Q: A phenylalanine sits in the binding site, on a helix just past the opening strand of the target, a DNA-binding protein from Bacteroidales.

The target: MKKMIKIESGSFAALVRSYKKSLNMLAVLQHICQENDVALSMLPDEVCELINLDPAEIEKRRLSGRLRFAEEENGTKHYSIVDIINLKDSIDWKVINKQVESLSFEEKE

The starting minibinder: PPSGRPPSVLEKRLREAARRVPNPEHRALAERRVDTIYGDPHVHRMESILRALQRGEIPLEVQ

How are mutations to the binder judged?

A: Each trial is compared with the baseline, the best design so far. All structures and shifts in binding are computed, not measured.

Q: What happens with I37L, R45K, E47D and A52G?

A: On the target, the isoleucine touches Met25 and Leu26, the arginine meets Leu15, and the other two make only glancing contact. The set is predicted to bind more weakly and is dropped. Binder Asp47 gains a salt bridge to target Lys88, but the new leucine trades Met25 for Ser22, possibly costing hydrophobic packing.

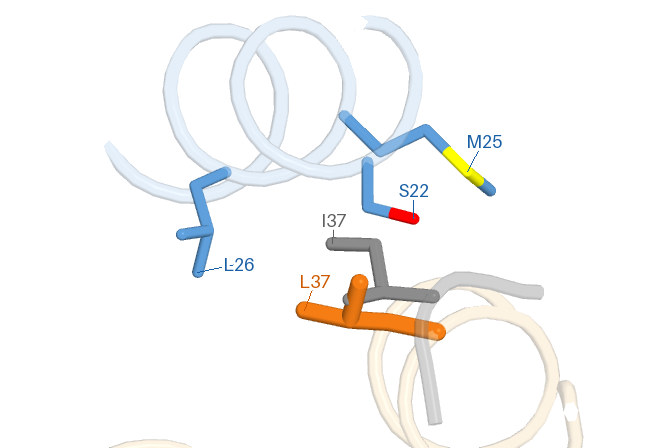
I37L beside target Ser22, Met25 and Leu26, with the old side chain gray, the new one orange and target residues blue. Dashes in these pictures mark polar contacts in a single prediction; the text goes by what most predictions agree on, which may be fewer bonds.

Q: And V9S?

A: This valine rests against target Met42, Glu46 and Leu50. Predicted binding hardly moves, so valine stays. Serine keeps Glu46 and hydrogen-bonds to target Glu49, perhaps offsetting the lost packing.

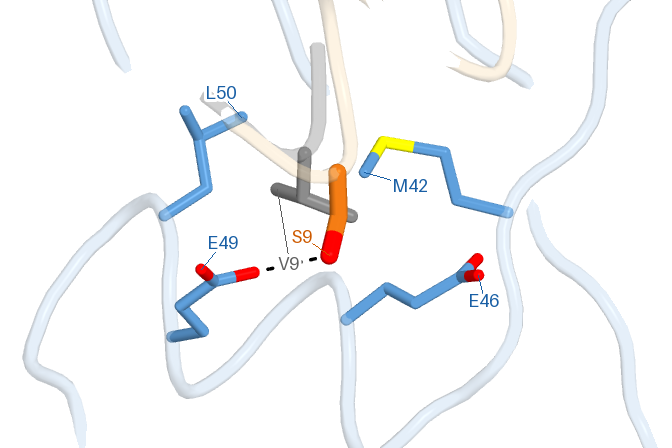
V9S with target Met42, Glu46, Glu49 and Leu50.

Q: What about P59D?

A: The proline, in the binder's strand, touches target Met4 and pairs with the backbone of Ile5. The mutant is predicted to bind more tightly and becomes the baseline. Aspartate adds a salt bridge to target Lys2 and a backbone hydrogen bond to Lys3. Proline lacks an amide hydrogen, so replacing it probably lets the strands pair further.

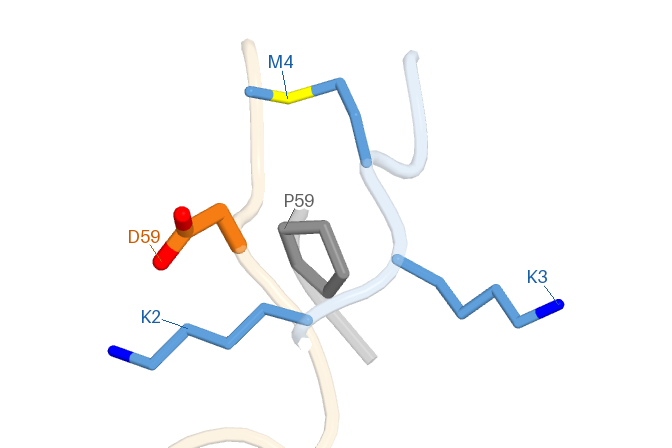
P59D with target Lys2, Lys3 and Met4.

Q: How do R20Q, H26Q, R33L and I37Y fare?

A: Binder Arg20 hydrogen-bonds to target Ala39's backbone, and the histidine grazes Asn36. Binder Arg33 meets target Val28, while the isoleucine covers Met25 and Leu26. The calculation disfavors the group. Leucine gains hydrophobic contacts, but the Ala39 bond disappears and tyrosine misses Met25, losses that may outweigh the gain.

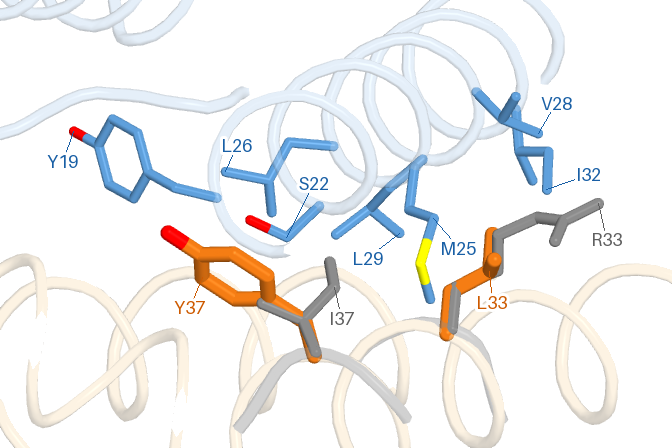
I37Y and R33L with target Ser22, Met25, Leu26, Val28 and Leu29.

Q: K12R with E61Q?

A: The lysine has no lasting partner, while the glutamate lies along target Met4 to Ile7. The prediction is essentially unchanged, and neither is kept. Glutamine preserves the backbone pairing and arginine stays off the target, which may be why.

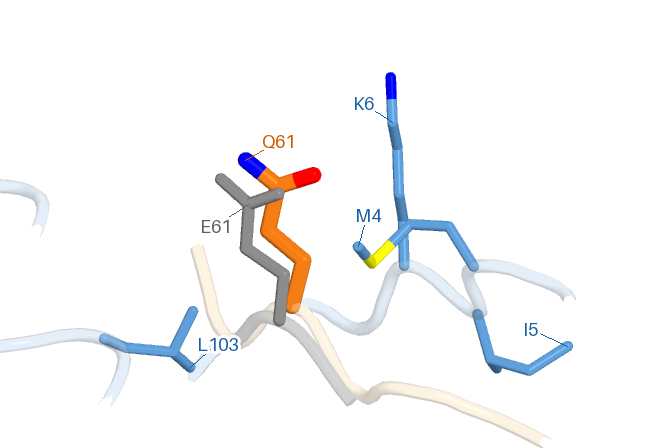
E61Q with target Met4, Ile5, Lys6 and Leu103.

Q: What do V43L and L60H do?

A: The valine skims target Ser18 and Ser22; the leucine nestles among Ile5, Ile7, Phe12 and Gln99. This pair is predicted to bind far more weakly. Although binder Leu43 reaches target Tyr19 and the histidine hydrogen-bonds to Gln99, position 60 loses Ile5 and Phe12. A polar ring probably suits that greasy patch poorly.

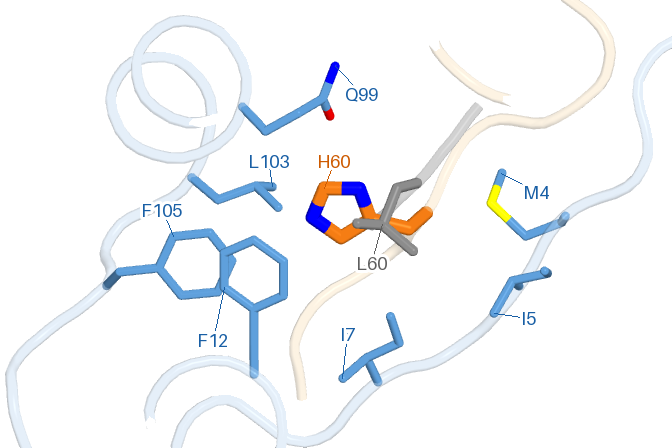
L60H with target Ile5, Ile7, Phe12 and Gln99.

Q: And A17S, I58V, E61Q and Q63M together?

A: The alanine touches target Leu40, and the others line the target's strand from Lys3 to Ile7. The calculation favors this set, so all four carry forward. Serine loosens from Leu40, valine and methionine keep their predecessors' partners, and binder Gln61 reaches target Leu103. These contacts don't clearly explain the gain.

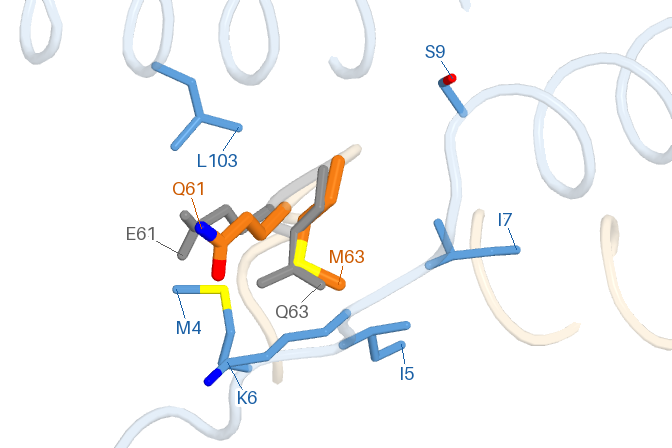
E61Q and Q63M with target Met4, Lys6, Ile7 and Leu103.

Q: What about R33I with the reversal M63Q?

A: The arginine lies on target Met25 and Val28; the methionine touches Lys6 and pairs with Ile7. Tighter binding is predicted, making this the baseline. Glutamine retains the pairing, and isoleucine adds target Leu29. A nonpolar side chain plausibly suits this hydrophobic helix face better than a charged one, though the mutation isn't tested alone.

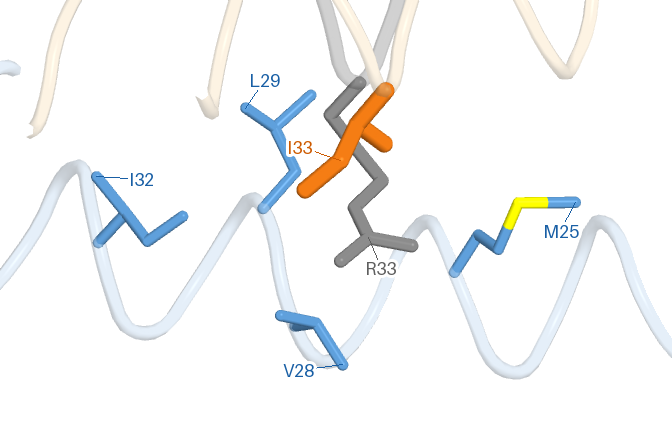
R33I with target Met25, Val28, Leu29 and Ile32.

Q: G56S and D59K?

A: The glycine brushes target Lys2, with which the aspartate forms its salt bridge. The calculation is indifferent, and the baseline stands. Lysine loses the bridge but keeps the backbone bonds to target Lys3 and Ile5, suggesting that pairing matters more than charge here.

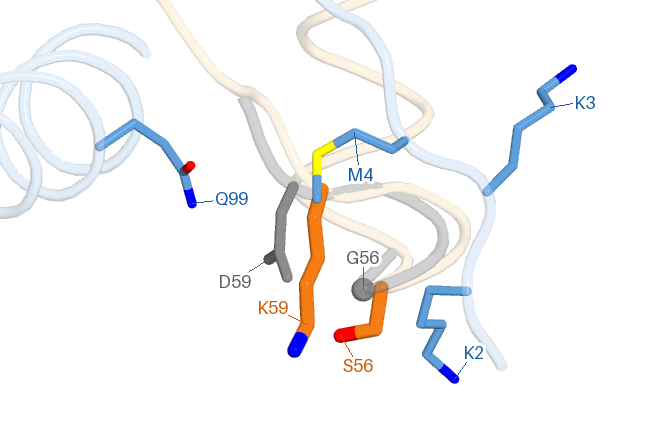
D59K and G56S with target Lys2, Lys3, Met4 and Gln99.

Q: What comes of R13N, S17I, V21M and Q54V?

A: The arginine forms a salt bridge with target Glu46, the serine grazes Leu40, the valine meets Asn36 and the glutamine meets Ile91. Predicted binding is weaker. Isoleucine and methionine find hydrophobic partners, but asparagine offers Glu46 only a hydrogen bond, and binder Val54 touches target Asn52 instead of Ile91. Either change could contribute.

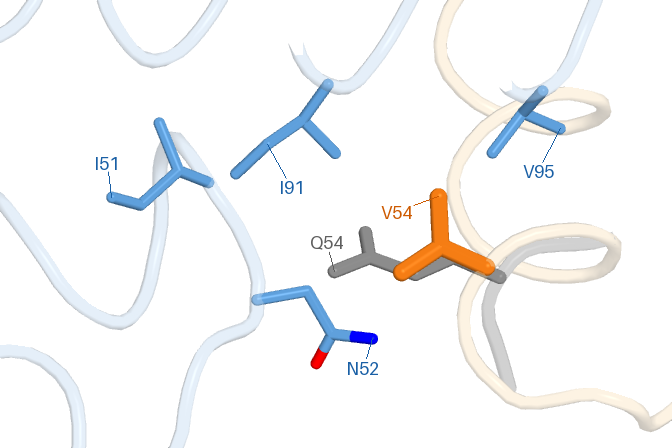
Q54V with target Ile51, Asn52, Ile91 and Val95.

Q: How about I37S and V62T?

A: The isoleucine spans target Ser22, Met25 and Leu26, and the valine sits against Ser9 and Phe12. The calculation strongly disfavors this trial. Serine loses Met25 and threonine loses Phe12, so polar replacements seem to strip packing from separate hydrophobic patches.

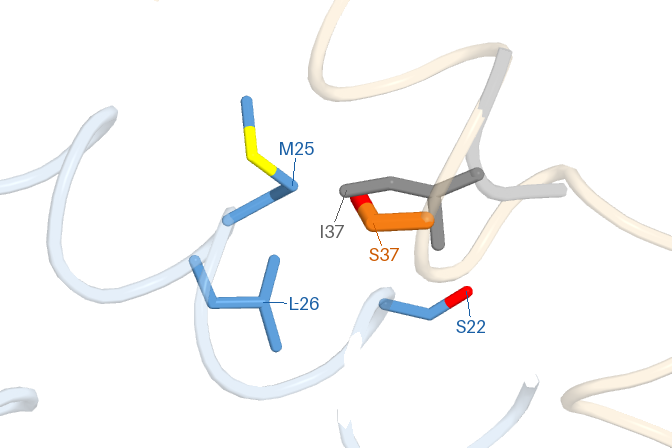
I37S with target Ser22, Met25 and Leu26.

Q: And H42V with Q54I?

A: The histidine touches target Leu15 and hydrogen-bonds to Ser18; the glutamine contacts Ile91. The design is predicted to bind more weakly. Valine adds target Tyr19, and isoleucine shifts to Asn52. Target Ser18 loses its hydrogen bonds to both the histidine and binder Asp40, a plausible cost.

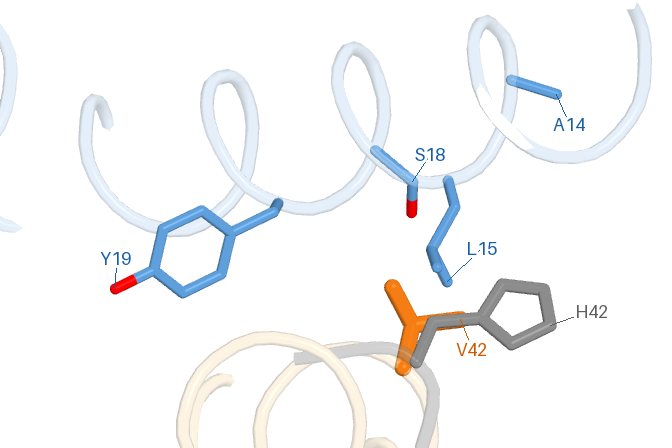
H42V with target Ala14, Leu15, Ser18 and Tyr19.

Q: H44Q alone?

A: This third-helix histidine has no stable contact with the target. Computed binding stays level, and the mutation isn't adopted. Glutamine finds no partner either, which likely explains it.

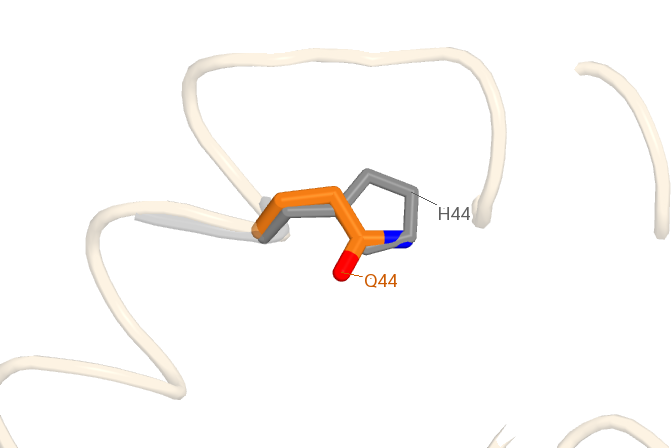
H44Q, with no target residue near enough to draw.

Q: What of L10M, V21L, R55L and Q63T?

A: In order, the original residues meet target Leu50 and Ile81, then Asn36, Asn52 and the backbone of Ile7. The combination is disfavored by the calculation. Positions 10 and 21 gain contacts and threonine keeps the pairing, while binder Leu55 leaves the target. That loss may matter, but the contacts give no clear cause.

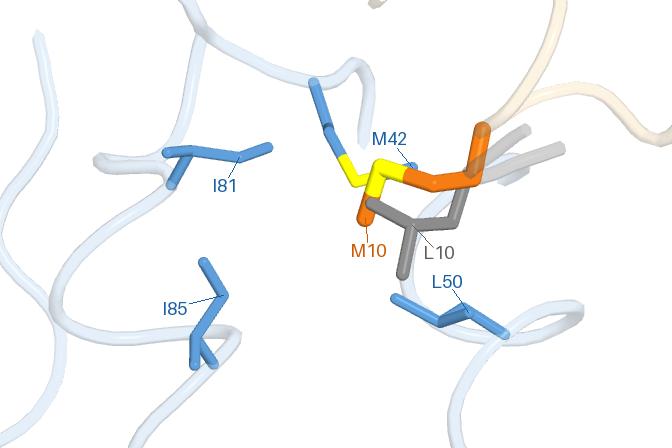
L10M with target Met42, Leu50, Ile81 and Ile85.

Q: H26L and L60Y?

A: The histidine hydrogen-bonds to target Asn36, and the leucine fits against Ile5, Phe12 and Gln99. The prediction is for weaker binding. The Asn36 bond vanishes, and tyrosine keeps only Ile5. Like histidine at position 60, it may be too polar or awkwardly shaped.

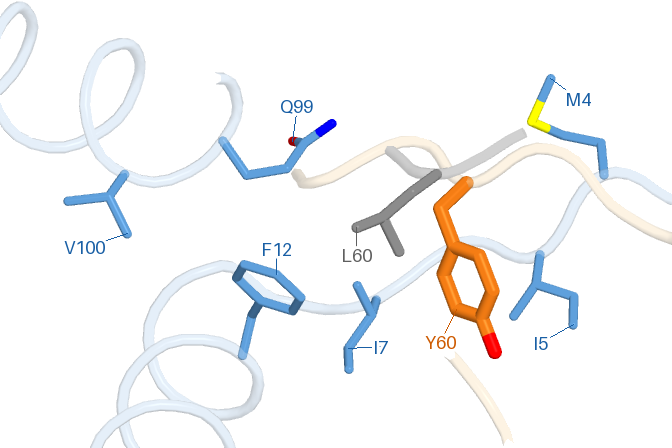
L60Y with target Ile5, Ile7, Phe12 and Gln99.

Q: What happens with P1S and S48A?

A: Neither the terminal proline nor the third-helix serine holds onto the target. The pair is predicted to bind more tightly and enters the baseline. The replacements make no steady contacts either, so the interface offers no explanation. Alanine might stabilize its helix.

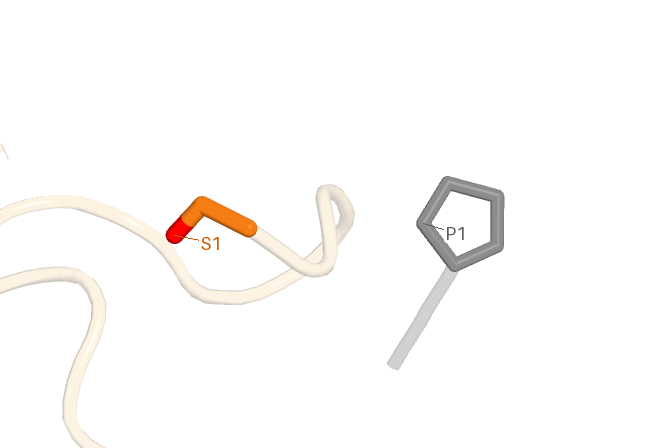
P1S, with the old binder overlaid on the new pose and no target residue near enough to draw.

Q: And L10P with V62A?

A: The leucine lies against target Leu50, Ile81 and Ile85, and the valine against Ser9, Phe12 and Val100. Predicted binding is much weaker. Proline touches only target Glu46 and may distort the binder's first helix, while alanine scarcely reaches Ser9. Losing both hydrophobic anchors is the likely cause.

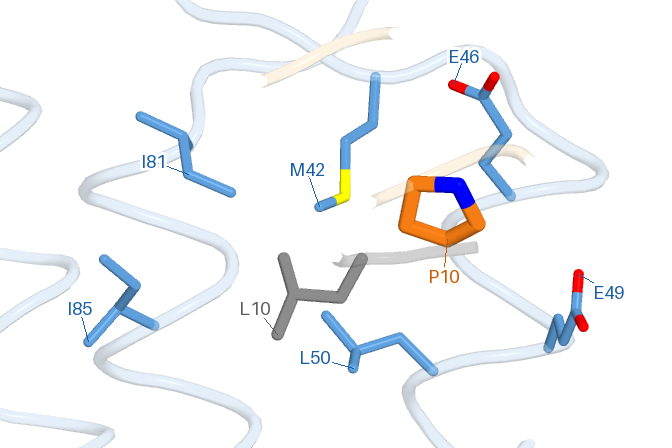
L10P with target Glu46, Leu50, Ile81 and Ile85.

Q: Which design comes out best?

A: The one carrying P1S, A17S, R33I, S48A, I58V, P59D and E61Q. It is predicted to bind far more tightly than the start, with a confidently modelled interface.

Its sequence: SPSGRPPSVLEKRLRESARRVPNPEHRALAERIVDTIYGDPHVHRMEAILRALQRGEVDLQVQ

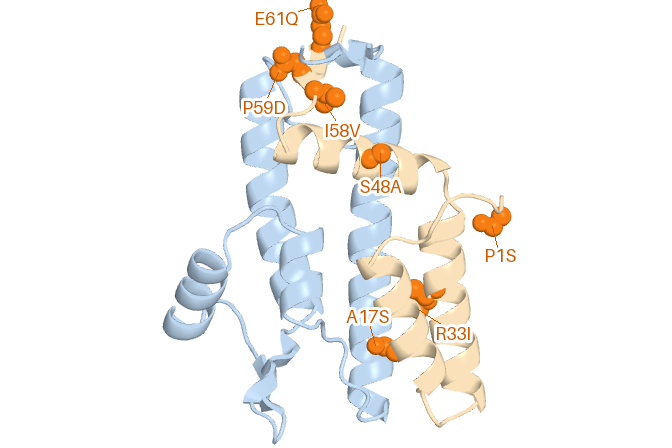
The final complex, with the target pale blue, the binder pale orange and side chains that differ from the start as orange spheres.

Q: So what does this target want from a binder?

A: The predictions favor a strand that pairs with target Lys3, Ile5 and Ile7, with a backbone amide hydrogen at binder position 59, where either charge is tolerated. They also favor aliphatic side chains on the hydrophobic patches: binder Leu60 and Val62 around target Phe12, binder Ile33 and Ile37 over target Met25, and binder Leu10 against target Leu50 and Ile81. The preferred design keeps polar links too, from binder Arg13, Arg20, His26 and His42 to target Glu46, Ala39, Asn36 and Ser18, respectively.

The calculation argues against proline at binder positions 10 or 59, polar rings at 60, small or polar residues at 37 and 62, and giving up those polar links for extra packing. Apart from proline at 59, these warnings come from grouped mutations, so each position's share remains an inference.